# Nanobody recognition of a DsrE family protein

The target was a DsrE family protein from Halobacteriales.

Target sequence: MQVVFHHARREEAEHVLANVENLLGDDTVAVEDVAVVANADGVRTLTARSEHAIRVRTLREDDGVRFAACRNSLRSRDIEASALADGVETVPAGVGELARLQDDGYGYVKD

Starting nanobody (both chains numbered sequentially): EVQLVESGGGLVQAGGSLRLSCVASGITHFGFALAWYRQPPGNERDWVATIVLRKRDYADSVKGRFTVSRDNAKNTLYLQMNSLEPEDTATYYCWDKKRDIWGQGTLVTVSS

Computed backbone of the complex, before any changes:
């Protein structure tokens, strides 16, 4: 099973990260891949100065979760890609990445 | 009654190849984070390789020679070992990190 979490609303950051952790701990699910795609204000959760930066790093480094930020959303908020936490990827448009992943068989989970 | 069982060990000449398997029973599927460790005779257990979702990491001593992979449909973890050296002689163990469950080990002996 492959799952992509959409993170568009910054205030849902705790809920999104908890759901990722809950999925990884769910013994009833054979998880093969987990991605988090942020757009809109959700991109702020993935910055190095985010209050969630350590949790994002732990999920990425220890648990292999992929995090991607929408470049259009970064640009419209004047956030440089260099301000993202280490290992966070960028994609041209968050919705484009969500579409590609779903076309590749990822299940979609909204924030 | 979750059990991990390694197989595929044996005697092989230096430069040869082996593929180790680790099969899980008593569960529907492995956890998302799995690893191979090895214990050389008379030594401590050393990390070899980790597979966490799609991410794969290797100890420097095996990088480029060993490949870790998994098949969730078969509940099987693999370690492909190429260009084997006598220093690779060890008992190899698989580990389900989140469940903290180890297999019984399979012995690999690499002769010169």
């Amino acid at each position: 099973m492959q799952v992509v979490f959409h993170h568009a609303r910054r205030e849902e950051a705790e809920h999104v990260l908890a759901n990722v952790e809950n999925l990884l701990g769910d013994d009833t699910v054979a998880v093969e891949d987990v991605a988090v795609v942020a757009n809109a204000d959700g991109v702020r959760t993935l910055t190095a100065r985010s209050e969630h930066a350590i949790r994002v790093r732990t999920l990425r480094e220890d648990d292999g979760v992929r995090f991607a930020a929408c470049r259009n959303s970064l640009r419209s908020r004047d956030i440089e890609a260099s301000a993202l936490a280490d290992g966070v990827e960028t994609v041209p448009a968050g919705v484009g990445e969500l579409a590609r992943l779903q076309d590749d068989g990822y299940g979609y989970v909204k924030d | 009654e979750v059990q991990l069982v390694e197989s595929g060990g044996g005697l092989v000449q230096a430069g040869g190849s082996l593929r180790l398997s680790c099969v899980a029973s008593g569960i529907t599927h492995f956890g998302f984070a799995l690893a191979w460790y090895r214990q050389p005779p008379g030594n401590e257990r050393d990390w070899v390789a980790t597979i966490v979702l799609r991410k794969r990491d290797y100890a420097d001593s095996v990088k480029g020679r060993f490949t870790v992979s998994r098949d969730n449909a078969k509940n099987t973890l693999y370690l492909q070992m190429n260009s084997l050296e006598p220093e690779d002689t060890a008992t190899y163990y698989c580990w389900d990190k989140k469940r903290d469950i180890w297999g019984q080990g399979t012995l690999v002996t690499v002769s010169s």

All structures were computer models, and all binding outcomes were predicted from them rather than measured.

## Round 1: F to H at position 32

Binder F32, in CDR1, lay against target L24 and D63. With histidine there, predicted affinity rose, and the variant became the reference, the design that subsequent edits had to beat. H32 kept that packing and added a hydrogen bond to D63. A polar ring probably suited a site that paired a hydrocarbon side chain with a carboxylate.

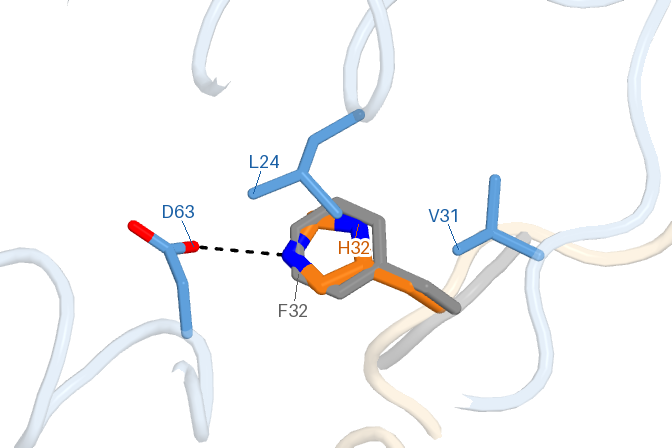
F to H at position 32 beside target L24, V31 and D63, with the old side chain gray, the new one orange and target residues blue. These views use one predicted model apiece and draw its polar contacts as dashes; the text follows the consensus of the predictions, so the two can differ.

## Round 2: H to L at position 32, L to H at 53, K to N at 55

Binder H32 bonded to target D63. In CDR2, L53 nestled among target L24, V31 through V34, G64 and V65, while K55 grazed target E61. Predicted affinity fell sharply, and the edits were dropped. No reliable binding arrangement emerged. Losing the H32 bond or making position 53 polar could each have been responsible.

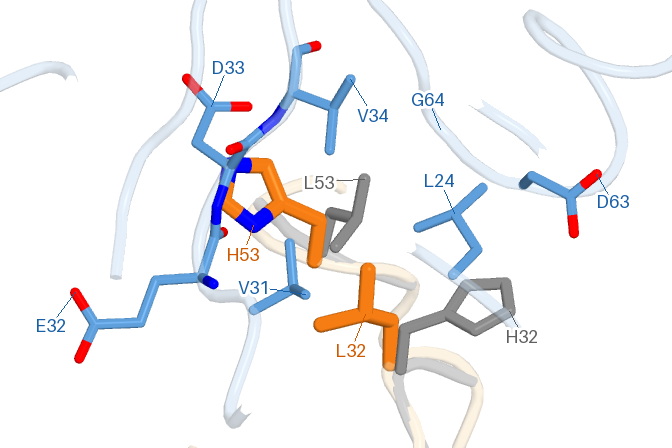
L to H at position 53 and H to L at 32, overlaid on the reference pose near target L24, V31 through V34 and D63.

## Round 3: H to F at position 29, V to A at 52, R to G at 54

Binder H29, in CDR1, rested on the target's T28–V29–A30 loop, and V52 touched target D63. Binder R54 made a salt bridge with target D33 and a hydrogen bond with Q2. The variant underperformed badly in silico and was discarded. Its placement was uncertain. Glycine could not supply arginine's polar contacts, but the three effects were inseparable.

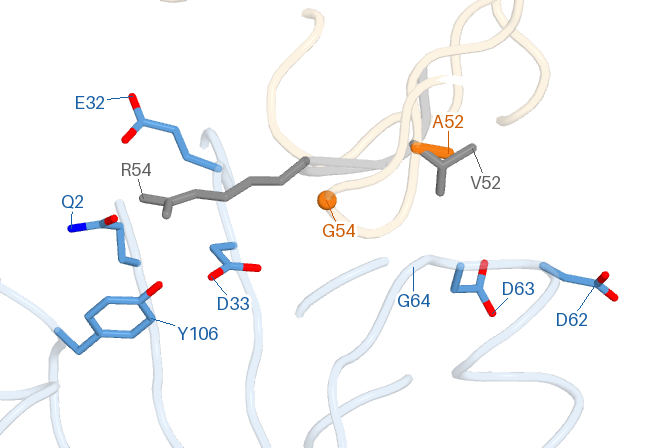
R to G at position 54 and V to A at 52, overlaid on the reference pose near target Q2, D33 and D63.

## Round 4: H to G at position 29

This edit removed the binder ring that lay along target T28, V29 and A30. It was predicted to diminish binding severely, so H29 stayed. The model found no convincing complex, which suggested that the target loop needed a side chain to rest against.

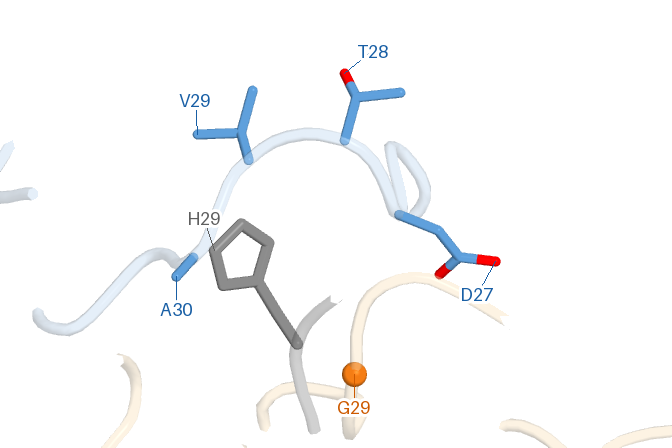
H to G at position 29 beside target D27 through A30.

## Round 5: V to R at position 52, R to W at 54, K to A at 98

Binder V52 touched target D63, while R54 and the CDR3 residue K98 formed salt bridges with target D33 and D27, respectively. Predicted affinity dropped steeply, and the reference stood. The variant had no dependable pose. Removing both charge pairs from an acidic surface was a plausible cause, as was crowding by the larger side chains.

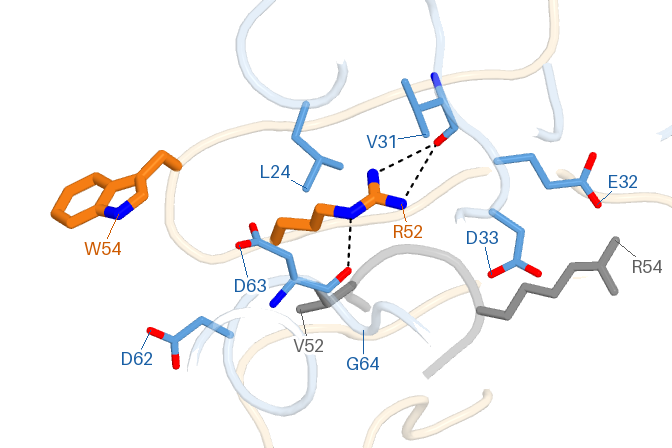
V to R at position 52 and R to W at 54 near target E32, D33, D62 and D63.

## Round 6: H to F at position 29

Phenylalanine alone now replaced the binder histidine on target T28 through A30. The variant fell far behind the reference in silico and was set aside. It could not be placed with confidence. A ring was apparently not enough in this design, and a polar group may also have mattered.

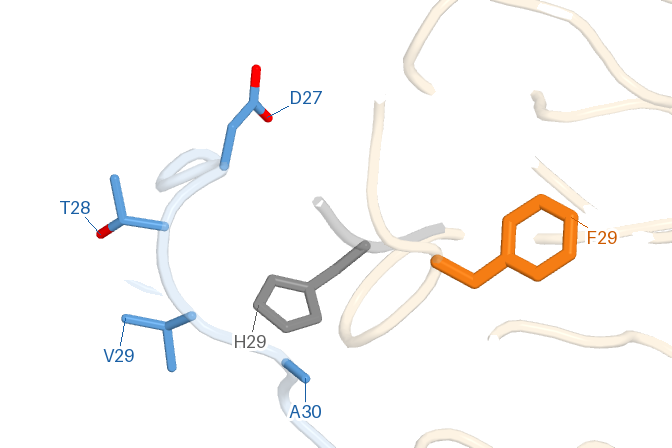
H to F at position 29, overlaid on the reference pose beside target D27 through A30.

## Round 7: R to H at position 54, K to L at 98, R to T at 99

Binder R54 paired with target D33, and both K98 and R99 paired with target D27. Together the edits were predicted to diminish binding greatly, and none was kept.

Binder H54 touched target D33 and bonded to the E32 backbone, L98 lay against target G25 and D27, and T99 made no lasting contact. Binder L53 also lost target L24. A new salt bridge from binder K97 to target D63 apparently could not offset the lost charge pairs.

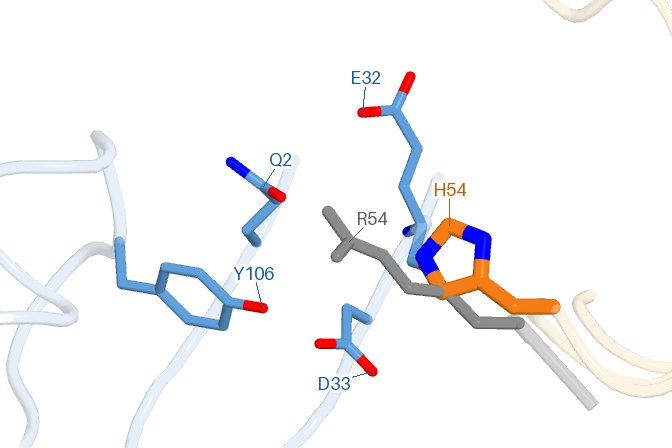
R to H at position 54 near target Q2, E32, D33 and Y106.

## Round 8: V to K at position 52

The short binder valine touched only target D63. Lysine outperformed it in silico, and this variant became the reference.

K52 lay along target D62 and D63 and hydrogen-bonded to the E61 backbone. Binder K97 gained a bond to the target D62 backbone, although H29 slipped off target T28 and V29. Lysine's reach and positive charge probably suited this acidic helix.

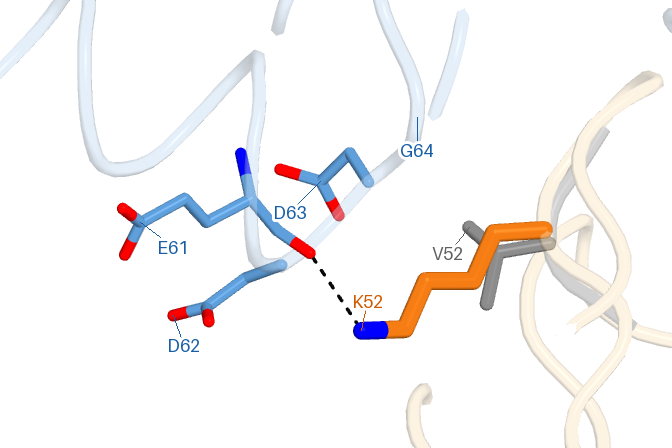
V to K at position 52 beside target E61 through G64.

## Round 9: R to K at position 54

In the new reference, binder R54 bonded to target Q2 and formed salt bridges with E32 and D33. Predicted affinity was essentially unchanged by the edit, and arginine was retained.

K54 kept the Q2 bond and the packing on D33 without the salt bridges, while binder H29 regained target T28 and V29. Those bridges were perhaps dispensable as long as a long, positive side chain remained.

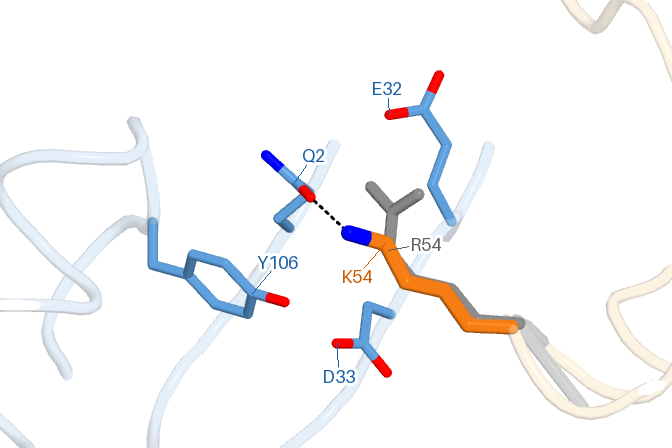
R to K at position 54 near target Q2, E32, D33 and Y106.

## Round 10: A to S at position 33

Binder A33, in CDR1, only brushed target D62. Serine lowered predicted affinity and was not adopted.

S33 made equally little contact. Binder H29 regained target V29, but K52 lost target D63 and K97 lost its bond to the D62 backbone. The cost therefore seemed indirect, arising through the neighbors.

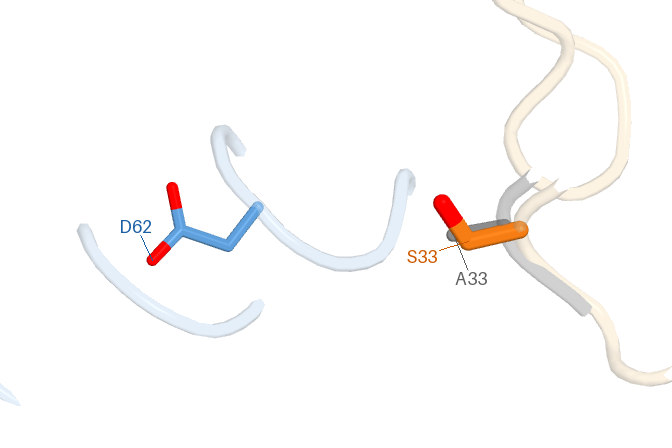
A to S at position 33 beside target D62.

## Round 11: H to Y at position 29, R to K at 54, R to H at 99

Binder H29 touched target A30, R54 engaged target Q2, E32 and D33, and R99 paired with target D27. The combination underperformed by a wide margin in silico, leaving the reference in place.

Binder Y29 spread over target D27, V29 and A30. K54 bonded to target Y106 and, backbone to backbone, to E32, while H99 scarcely reached D27. Giving up the salt bridges at both sites together may have outweighed the added packing.

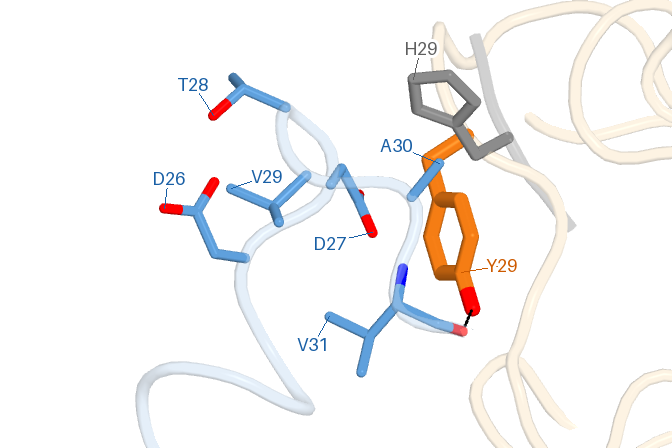
H to Y at position 29 beside target D26 through V31.

## Round 12: K to Y at position 98

Binder K98 formed a salt bridge with target D27, touched G25 and bonded to its backbone. Predicted affinity fell with tyrosine, so lysine stayed. Y98 kept only the packing on G25, suggesting that a neutral ring was a poor substitute for an amine beside carbonyl and carboxylate oxygens.

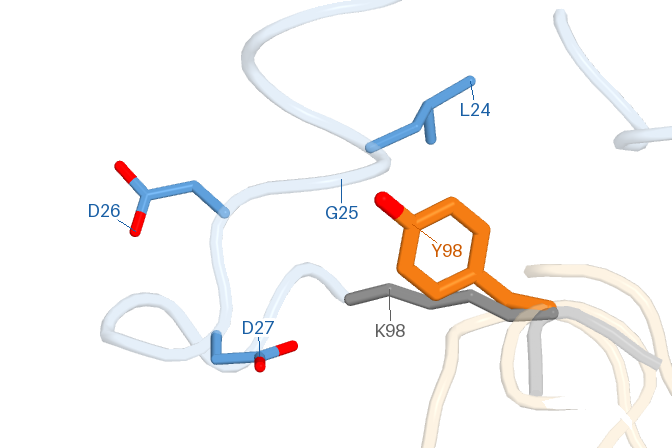
K to Y at position 98 beside target L24 through D27.

## Round 13: L to I at position 53

Binder L53 occupied the patch formed by target L24, V31 through V34, G64 and V65. Its isomer was predicted to diminish binding drastically and was rejected. No trustworthy pose was obtained. Isoleucine is similarly hydrophobic but branches nearer the backbone, so shape was the likely problem.

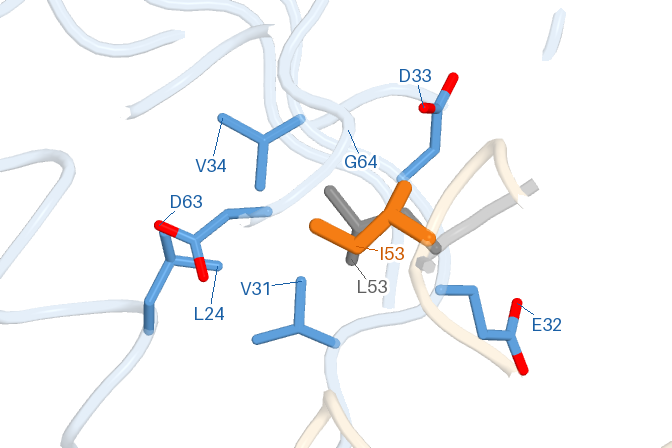
L to I at position 53 among target L24, V31 through V34, D63 and G64.

## Round 14: K to I at position 52

Binder K52 bonded to the target E61 backbone and lay along D62 and D63. Isoleucine underperformed in silico, and K52 was kept.

Like the original valine, I52 touched only D63. Binder K97 lost its bond to target D62, and L53 lost target D33 and V65. Extra packing by binder H29 and N72 on the target's T28–A30 loop apparently did not replace lysine's reach and amine.

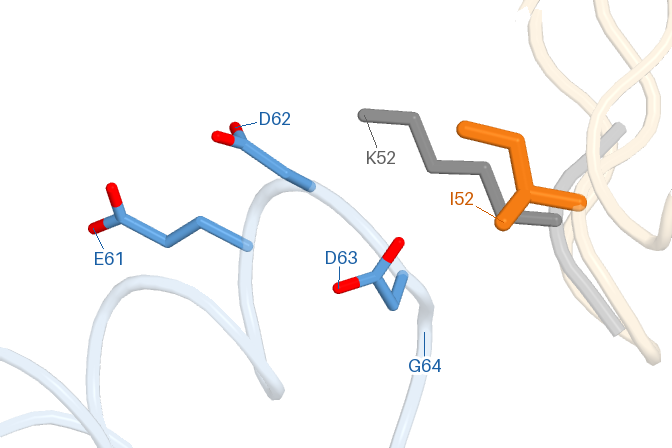
K to I at position 52 beside target E61 through G64.

## Round 15: H to Y at position 29, A to S at 33, R to T at 56

Binder H29 touched target A30, A33 grazed target D62, and R56 in CDR2 had no stable partner. Predicted affinity declined, and the reference held.

Binder Y29 covered target T28 through A30, while S33 and T56 added little. Binder K52 and K97 suffered the same losses as in round 10, and R54 lost its salt bridge to target D33. The repeated pattern pointed toward serine without isolating it.

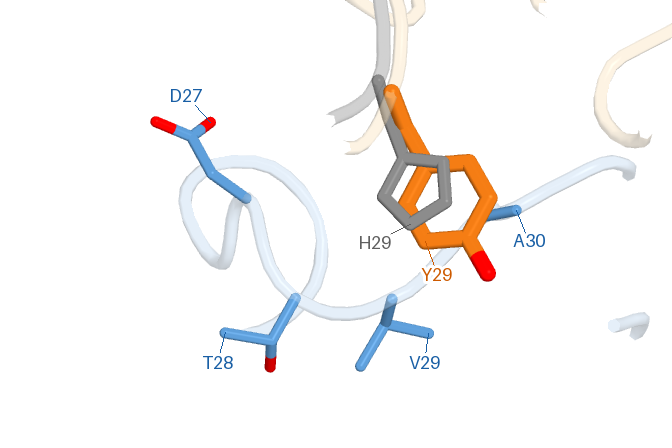
H to Y at position 29 beside target D27 through A30.

## Round 16: T to K at position 28, H to Y at 29, R to H at 99

Binder T28, in CDR1, had no steady partner, H29 touched target A30, and R99 paired with target D27. These edits were predicted to boost binding, and all three entered the new reference.

Binder K28 skimmed target D27 and T28, Y29 covered target T28 through A30, and H99 hydrogen-bonded to D27. Binder K98 gained a bond to the target L24 backbone. Round 11 had also carried Y29 and H99, so their value seemed to depend on context, perhaps on keeping R54 or adding positive charge near target D27.

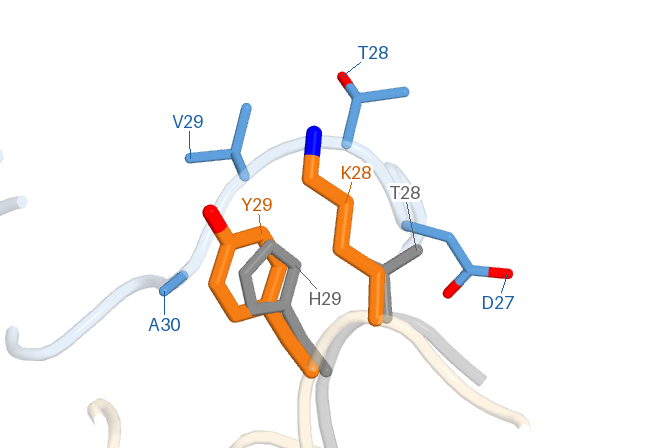
H to Y at position 29 and T to K at 28 beside target D27 through A30.

## Round 17: L to V at position 53

Binder L53 still sat among target L24, V31 through V34, G64 and V65. With valine, predicted affinity plunged, and leucine was retained. The model gave no credible pose. Valine is shorter and shares isoleucine's early branch, again suggesting a need for leucine's shape.

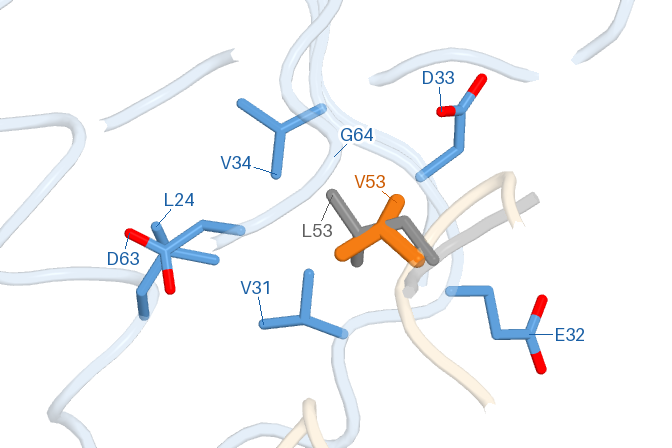
L to V at position 53 among target L24, V31 through V34, D63 and G64.

## The resulting design

The round 16 design was the best overall. It carried K28, Y29, H32, K52 and H99 and far outperformed the starting nanobody in silico, although its modeled interface was only moderately certain.

Final sequence: EVQLVESGGGLVQAGGSLRLSCVASGIKYFGHALAWYRQPPGNERDWVATIKLRKRDYADSVKGRFTVSRDNAKNTLYLQMNSLEPEDTATYYCWDKKHDIWGQGTLVTVSS

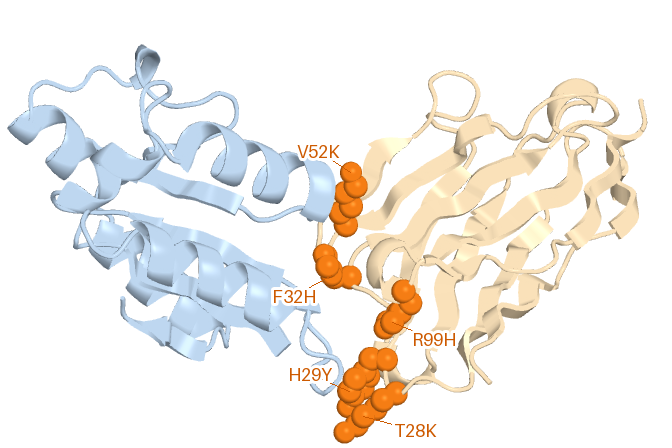
The whole final complex, with the target pale blue, the binder pale orange and side chains that differ from the start shown as orange spheres.

## What the predictions favored

The predictions favored a closely fitted leucine at binder position 53, surrounded by polar and positive groups facing the target's acidic residues. Toward the target's E61–D63 helix, they preferred histidine at 32 and lysine at 52, supported by K97. Toward target Q2 and D33, they favored a long, positive side chain at 54, with arginine the safer choice.

On the target's G25–A30 loop, the models favored lysine at binder position 98 and a ring bearing a polar group at 29. Tyrosine at 29 and histidine at 99 helped only in the combination that included K28 and kept R54.

The changes to avoid were isoleucine or valine at 53, glycine or phenylalanine at 29, serine at 33, isoleucine at 52, tyrosine at 98, and the removal of several salt bridges at once.